# Nanobody substitutions against a Peregrinibacteria DUF5615 protein

Target, a DUF5615 domain-containing protein from unclassified Candidatus Peregrinibacteria (possibly a single domain of it): MNIFIDANLPRSLTSVLGQFGEVFHALDTVAPGASDNAIAAEATKRKAILFTRDLDFVNPHLFPEIAGAGLVVIRVPPSFRADQICEVVQKFLHRTALQQCIGALTVLEPGRVRRIHRGHRTAE

Starting nanobody: QVQLVESGGGLVQVGGSLRLSCVVSGSDFSISGVGWYRQAPGKRREMVADIFSSGSTLYAGSVKGRFTISRDNAKKTSYLQMNNVKPEDTGVYYCRLISPTAYWGQGTQVTVSS

Co-folded model of the target and the binder:
């Protein structure tokens, strides 16, 4: 399983997610200031579940292949520190297999998880 | 400059106990989480236990009930108490800081013998 972490998430998340597969962090993979399109392209190339704080990736018309691999959006107050962000993710993964995020939109908030299956494909 | 130094590793008999320590310097320890990971030969580094700045703890299922993580913010130190150790607990134990930049110690070897 491949996992891609957007630049707006702490590098410490790499070790948390590294238990589940190969992890790529945007700060080590793409140029500083890379666009959402560049982030999406790298995640798609790797067939990776994308972890991000950016809701723009939710739009399936702009990022249809992201919905297929999986998207986890972390919605926390701007004041959250890196360890608080990592705690939200670790507590989620303690209760939920990361494989359940494949093909889904998962929104993580402090103490709350919402999951919406997007990218249900019609076999044609 | 952030540095993490593990100590307390060594040889321990099956069913025995060992206490690991991790001293952290060069950071604001009180607002960071601290964790312990381990790596056996040929395996990925796996989480053992985390303790967050909130005081909340998480444990891998394989060590829950046998290992206890704690922290002393005044000493900038995390402890991992390993009780009732098993052969599968053998590996290099790494301390890490849960912060914007991931920091790791160099590791301490734990070997469980029968």
């Amino acid at each position: 399983m491949n996992i891609f972490i957007d630049a707006n998430l702490p590098r410490s998340l790499t070790s948390v997610l590294g238990q589940f597969g190969e992890v790529f962090h945007a700060l080590d993979t793409v140029a500083p200031g890379a666009s959402d399109n560049a982030i999406a392209a790298e995640a798609t190339k790797r067939k990776a579940i994308l972890f991000t704080r950016d809701l723009d990736f939710v739009n399936p018309h702009l990022f249809p292949e992201i919905a297929g691999a999986g998207l986890v959006v972390i919605r926390v107050p701007p004041s959250f520190r890196a360890d608080q962000i990592c705690e939200v993710v670790q507590k989620f993964l303690h209760r939920t297999a990361l494989q359940q995020c494949i093909g889904a939109l998962t929104v993580l908030e402090p103490g709350r998880v919402r999951r919406i299956h997007r990218g249900h494909r019609t076999a044609e | 400059q952030v540095q993490l130094v593990e100590s307390g590793g060594g040889l321990v008999q099956v069913g025995g106990s060992l206490r690991l320590s991790c001293v952290v310097s060069g950071s604001d320890f009180s607002i960071s989480g601290v964790g312990w990971y381990r790596q056996a030969p040929g395996k990925r580094r796996e989480m053992v236990a985390d303790i967050f700045s909130s005081g909340s703890t998480l444990y891998a299922g394989s060590v829950k009930g046998r290992f206890t993580i704690s922290r002393d913010n005044a000493k900038k130190t995390s402890y991992l108490q390993m009780n009732n150790v098993k052969p599968e607990d053998t590996g290099v134990y790494y301390c890490r800081l849960i912060s914007p930049t991931a920091y790791w110690g160099q590791g301490t070897q734990v070997t469980v013998s029968s």

The site lay mainly on two helical stretches of the target, Arg11 to Phe20 and Ala82 to His94, flanked by loop residues including Pro10 and Arg81. Numbering is sequential along each chain, and all substitutions were in the binder. Every structure and outcome here was computed; none was measured.

## 1. Ile98→Leu

Ile98 in CDR3 rested against target Asp83 and Cys86. Leucine was predicted to be harmful. No reliable pose emerged, but since the two residues are isomers, shape probably mattered.

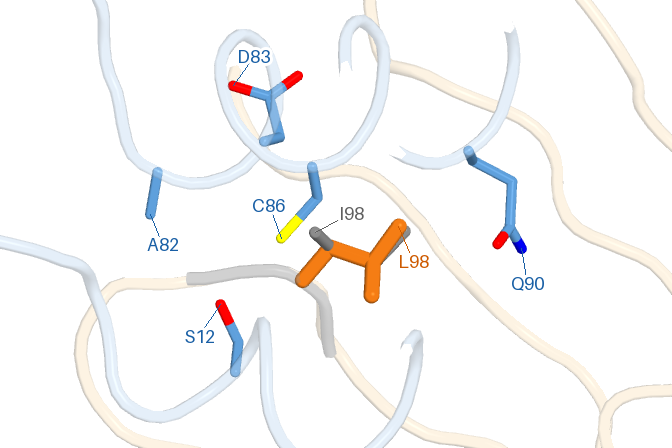
Ile98→Leu near target Asp83 and Cys86, with the old side chain gray, the new one orange and target residues blue. These views use one predicted model apiece and draw its polar contacts as dashes; the description keeps to bonds found in a majority of the models.

## 2. Ile31→Asn and Leu58→Ile

Ile31 in CDR1 lay against target Arg81 and made a backbone hydrogen bond to it, while Leu58 in CDR2 covered target Gln90, Lys91 and His94. The pair was predicted to be very helpful and became the baseline. Asn31 kept the same contacts, and Ile58 met Gln90 and Lys91. These similar contacts did not explain the gain.

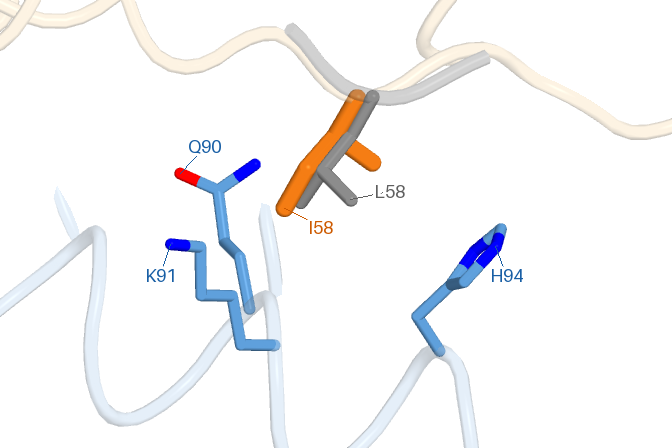
Leu58→Ile beside target Gln90, Lys91 and His94.

## 3. Ser56→Val and Ile98→Tyr

Ser56 in CDR2 hydrogen-bonded to target Glu87 and Lys91; Ile98 touched target Asp83 and Cys86. Together the substitutions were predicted to be very harmful, leaving no dependable pose. Valine lacks serine's hydroxyl, and tyrosine may have been too bulky.

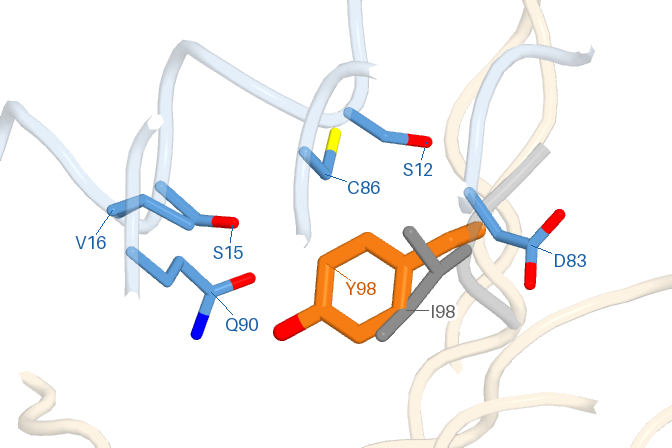
Ile98→Tyr laid onto the earlier pose, near target Ser12, Asp83 and Cys86.

## 4. Ile98→Leu

Leucine was tried again on the updated baseline, where Ile98 still met target Asp83 and Cys86. This time it was predicted to be very harmful. Leu98 kept Cys86 but traded Asp83 for target Ser12 and Val16, and binder Arg96 lost its bond to the Ser12 backbone. The different branching may have disturbed neighboring contacts.

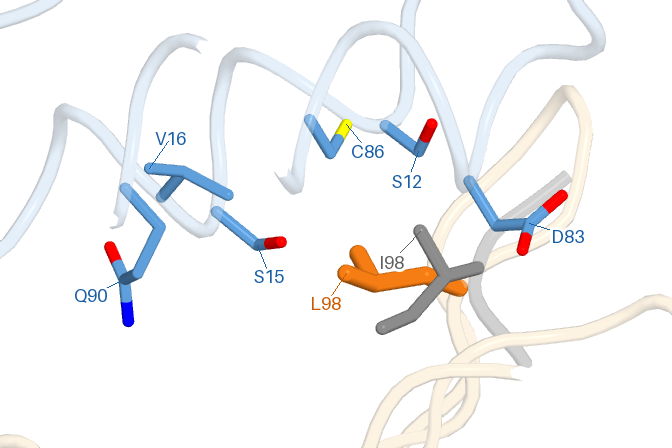
Ile98→Leu among target Ser12, Val16, Asp83 and Cys86.

## 5. Ser32→His

Ser32 in CDR1 only grazed target Asp83. Prediction marked histidine as very harmful. The complex could not be placed with confidence, perhaps because a ring needed more room than was available.

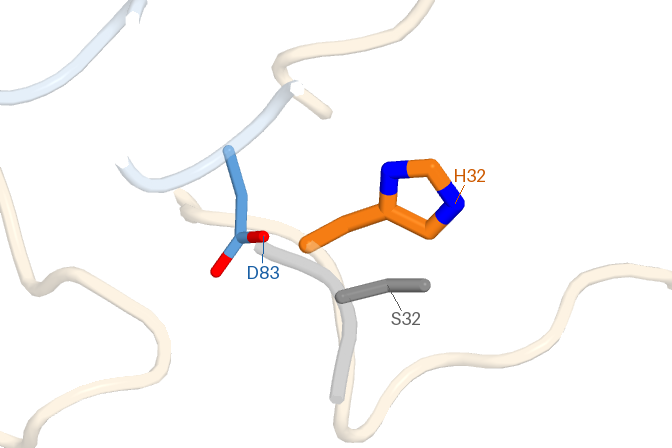
Ser32→His next to target Asp83.

## 6. Pro100→Glu

Pro100 in CDR3 touched target Ala82 and shared a backbone hydrogen bond with target Arg11. Glutamate, predicted to be helpful, was carried forward. It kept that bond and lay against target Pro10 instead of Ala82. A less constrained backbone or the longer side chain may have suited this edge.

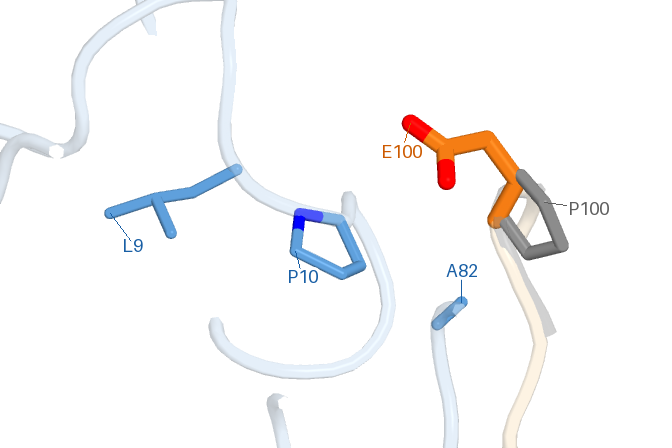
Pro100→Glu with target Leu9, Pro10 and Ala82.

## 7. Phe52→Glu and Leu97→Arg

Phe52 in CDR2 lay across target Cys86, Glu87 and Gln90, whereas Leu97 in CDR3 hardly reached target Ser12. The combination was predicted to be very harmful and gave no trustworthy pose. Replacing an aromatic ring with an acid beside Glu87 was a plausible cause, though Arg97 could have contributed.

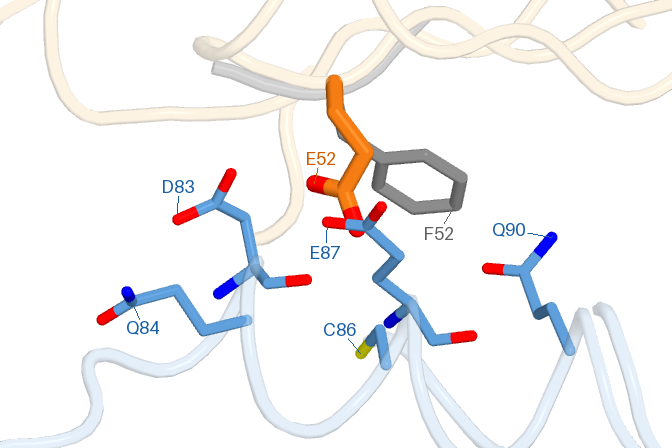
Phe52→Glu superimposed on the earlier pose, near target Cys86, Glu87 and Gln90.

## 8. Asn31→Arg and Glu100→Gly

Asn31 contacted target Arg81, and Glu100 met target Pro10 and Arg11. These substitutions were predicted to be very harmful. Their backbone bonds survived, but Arg31 brought positive charge close to Arg81, Gly100 lost Pro10, and binder Arg96 lost its bond to target Ser15. Repulsion and a looser loop were both possible causes.

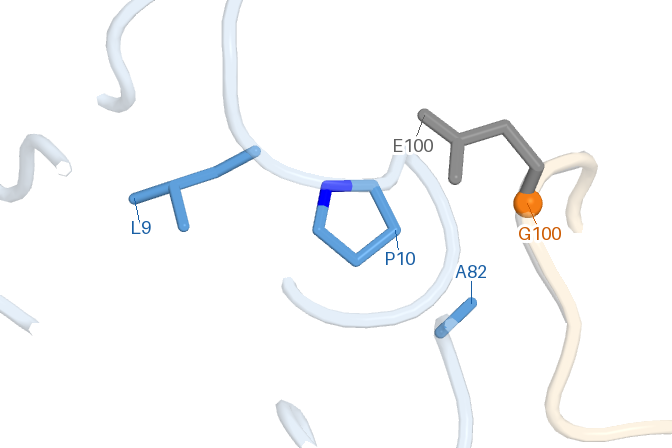
Glu100→Gly with target Leu9, Pro10 and Ala82.

## 9. Phe52→His

Phe52 covered target Cys86, Glu87 and Gln90. Histidine alone was predicted to be very harmful. No convincing pose remained, suggesting that this helix surface favored a larger, less polar ring.

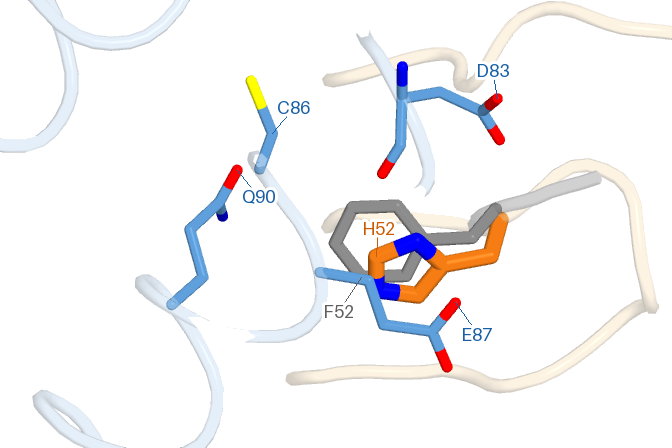
Phe52→His laid onto the earlier pose, by target Cys86, Glu87 and Gln90.

## 10. Gly33→Ser and Ser56→Leu

Gly33 in CDR1 skimmed target Asp83, and Ser56 hydrogen-bonded to target Lys91. The predicted effect was harmful. Ser33 remained marginal, Leu56 merely leaned on Lys91, and binder Ser53 lost its backbone bond to Asp83. Nonpolar contact apparently did not repay the lost hydrogen bonds.

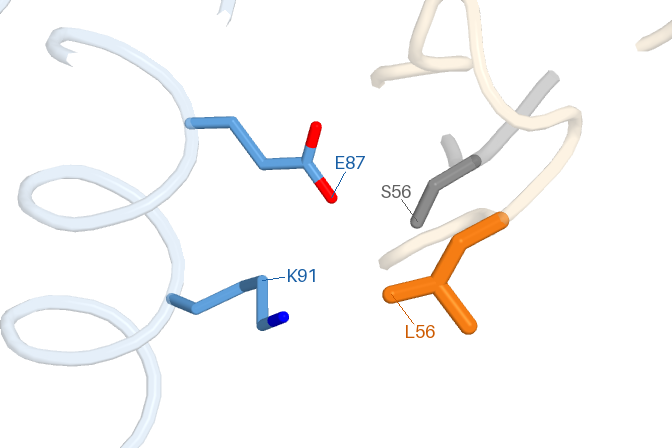
Ser56→Leu beside target Glu87 and Lys91.

## 11. Ser53→Asn

Ser53 in CDR2 hydrogen-bonded through its hydroxyl to target Arg81 and Asp83, and through its backbone to Asp83. Asparagine was predicted to be harmful. Only the backbone bond persisted, so the longer amide seemingly gave up contacts without supplying replacements.

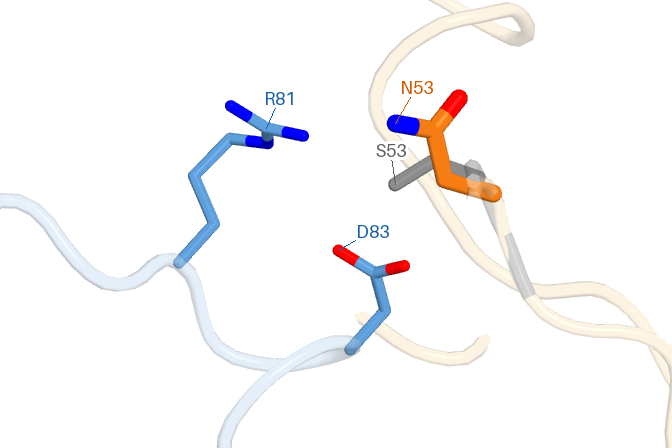
Ser53→Asn beside target Arg81 and Asp83.

## 12. Gly33→Asp and Ser56→Gly

Gly33 sat at the fringe of target Asp83, while Ser56 bonded to target Lys91. Changing both was predicted to be very harmful, and the pose became uncertain. Asp33 may have repelled Asp83, and Gly56 had no hydroxyl to offer.

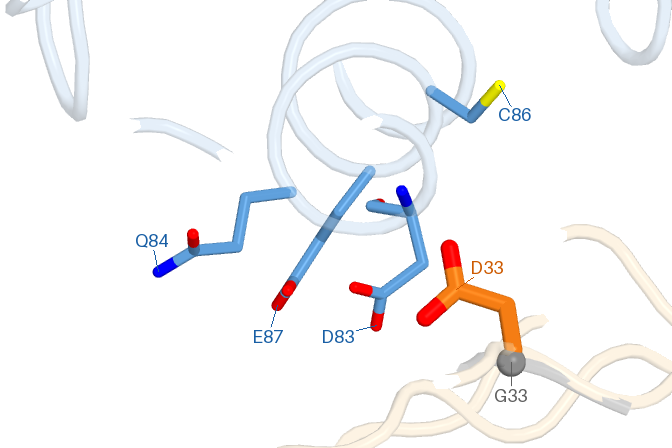
Gly33→Asp overlaid on the earlier pose, near target Asp83 and Glu87.

## 13. Phe52→Lys and Ser53→Tyr

Phe52 rested on target Cys86, Glu87 and Gln90, and Ser53 bonded to target Arg81 and Asp83. This pairing was predicted to be very harmful. Without a reliable pose the cause was unclear, although losing the phenyl ring fitted designs 7 and 9.

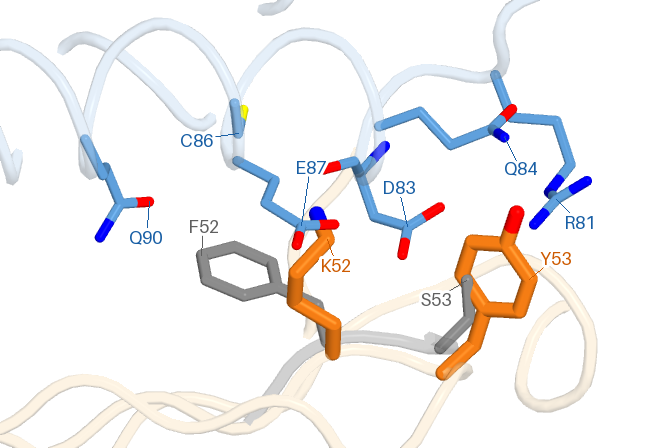
Phe52→Lys and Ser53→Tyr laid onto the earlier pose, near target Arg81, Asp83 and Glu87.

## 14. Tyr59→Asn and Ile98→Gln

Tyr59 in CDR2 scarcely met target His94; Ile98 sat against target Asp83 and Cys86. The substitutions were predicted to be harmful. Gln98 kept Cys86 but exchanged Asp83 for target Ser12, much as leucine had, and binder Ser53 lost its backbone bond to Asp83. Poorer fit around Asp83 was a possible reason.

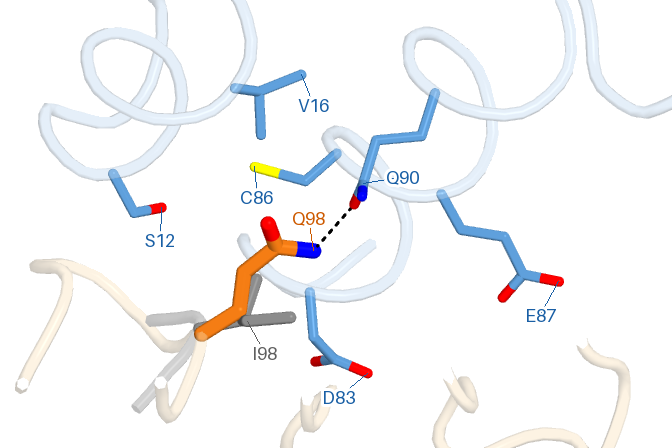
Ile98→Gln among target Ser12, Asp83 and Cys86.

## 15. Asp50→Glu and Thr101→Asn

Asp50 in CDR2 hydrogen-bonded to target Gln90, and Thr101 in CDR3 brushed target Arg11 and Ser12. Predicted to be helpful, the pair entered the baseline. Glu50 kept the bond and also pressed against Gln90, while Asn101 stayed peripheral. Binder Tyr37 left target Ser15, gaining contact with target Gln19 and a bond to Gln90, though binder Phe52 lost some packing. Glutamate's extra reach may have helped, but it was never tested alone.

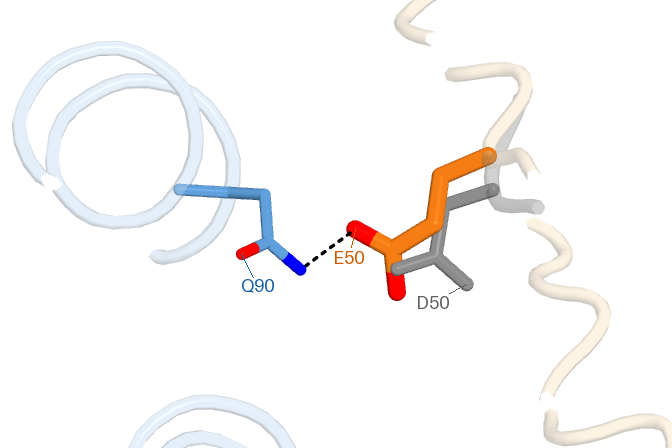
Asp50→Glu facing target Gln90.

## 16. Glu50→Asn and Ser56→Lys

Glu50 bonded to and lay against target Gln90; Ser56 bridged target Glu87 and Lys91. Replacing them was predicted to be very harmful. Asn50 retained only the bond, Lys56 touched its neighbors without hydrogen-bonding, and binder Tyr37 lost its recent gains. Shorter reach at position 50 or the missing hydroxyl at 56 could have been responsible.

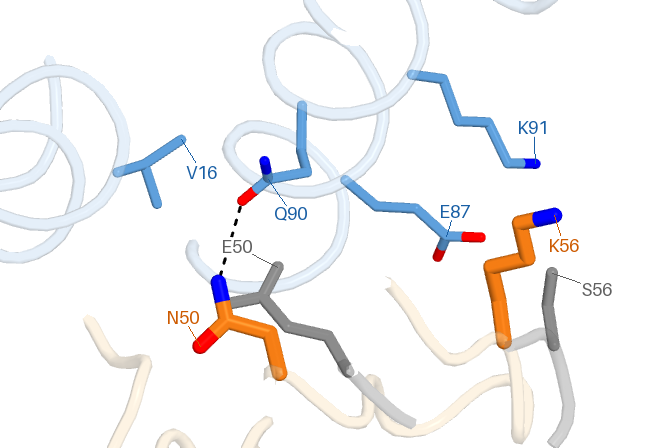
Glu50→Asn and Ser56→Lys with target Glu87, Gln90 and Lys91.

## 17. Gly33→Tyr and Ser99→Ile

Gly33 lay just within reach of target Asp83, and the backbone of Ser99 in CDR3 bonded to target Ser12. The predicted result was very harmful. The pose shifted, neither new residue held a stable target contact, and binder Asn31 and Tyr37 lost hydrogen bonds. Added bulk probably displaced the binder.

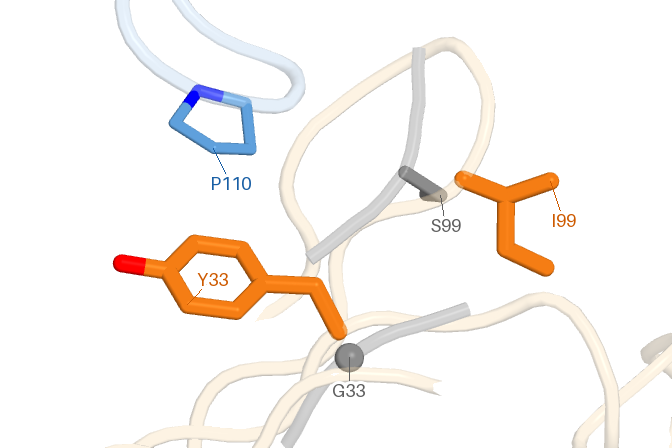
Gly33→Tyr and Ser99→Ile with target Pro110, the old binder laid onto the new pose.

## 18. Ser99→Gly and Glu100→Gln

Ser99 bonded to target Ser12, while Glu100 touched target Pro10 and paired with the Arg11 and Ser12 backbone. The changes were predicted to be harmful. Those backbone bonds held, but Gln100 moved from Pro10 to target Ala82, and binder Asn31 and Tyr37 lost hydrogen bonds. Extra flexibility or the lost charge may have altered the loop's seating.

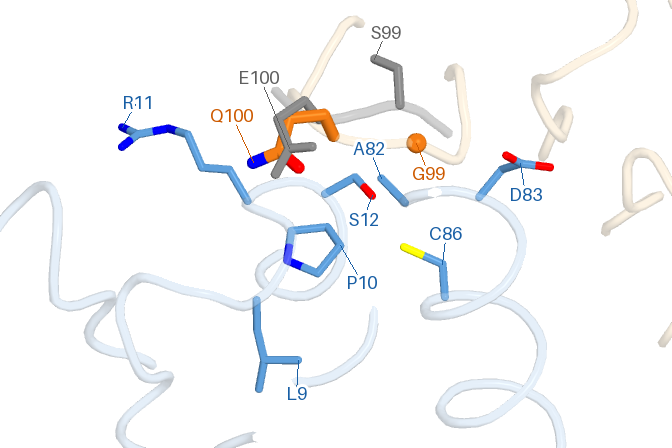
Ser99→Gly and Glu100→Gln near target Pro10, Arg11, Ser12 and Ala82.

## 19. Ser53→Phe and Ile58→Leu

Ser53 bonded to target Arg81 and Asp83, and Ile58 now covered target Gln90, Lys91 and His94. The pair was predicted to be harmless but brought no clear gain, so the baseline stood. Phe53 kept the backbone bond and lay against Asp83, Leu58 matched isoleucine's contacts, and binder Asn31 lost Arg81. The ring's packing and a new backbone bond from binder Gly33 to Asp83 may have offset the losses.

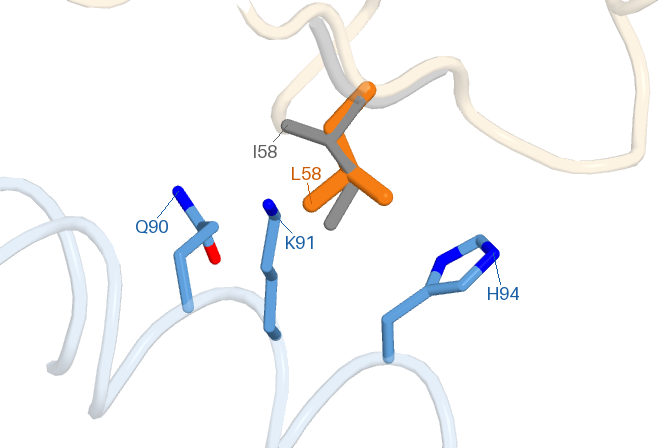
Ile58→Leu beside target Gln90, Lys91 and His94.

## The final design and what the target favored

Design 15 was best overall, carrying Ile31→Asn, Asp50→Glu, Leu58→Ile, Pro100→Glu and Thr101→Asn. It was predicted to be far better than the start, with a confidently modelled interface.

Final nanobody: QVQLVESGGGLVQVGGSLRLSCVVSGSDFSNSGVGWYRQAPGKRREMVAEIFSSGSTIYAGSVKGRFTISRDNAKKTSYLQMNNVKPEDTGVYYCRLISENAYWGQGTQVTVSS

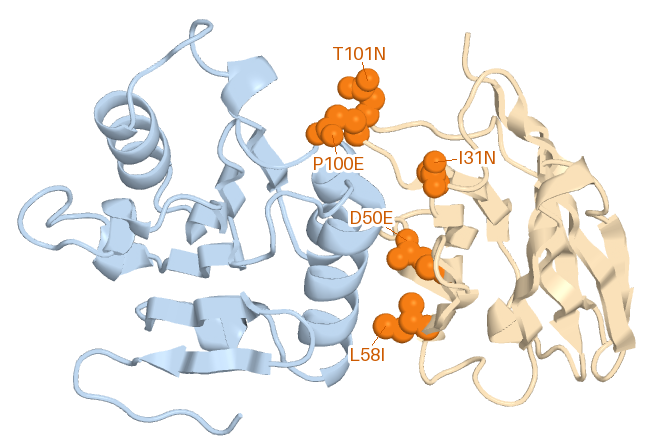
The final complex, target pale blue and binder pale orange, with side chains that differ from the start as orange spheres.

Against the target helix running from Ala82 to His94, the predictions favored shaped nonpolar side chains: Phe52, the β-branched Ile98, and isoleucine or possibly leucine at binder position 58. Around these they favored hydrogen-bonding groups, with binder Glu50 and Tyr37 reaching target Gln90, and Ser56 bridging target Glu87 and Lys91. Binder position 53 suited serine, although phenylalanine was tolerated alongside Leu58.

Near target Pro10 to Ser15, they favored glutamate at binder position 100, with backbone bonds from positions 99 and 100 and support from the unvaried Arg96 and Trp104.

They disfavored replacing binder Phe52, Ser56 or Ile98, enlarging Ser32 or Gly33, and placing like charges beside target Arg81, Asp83 or Glu87. The evidence on Ser56, Gly33 and charge came only from paired substitutions and was less certain.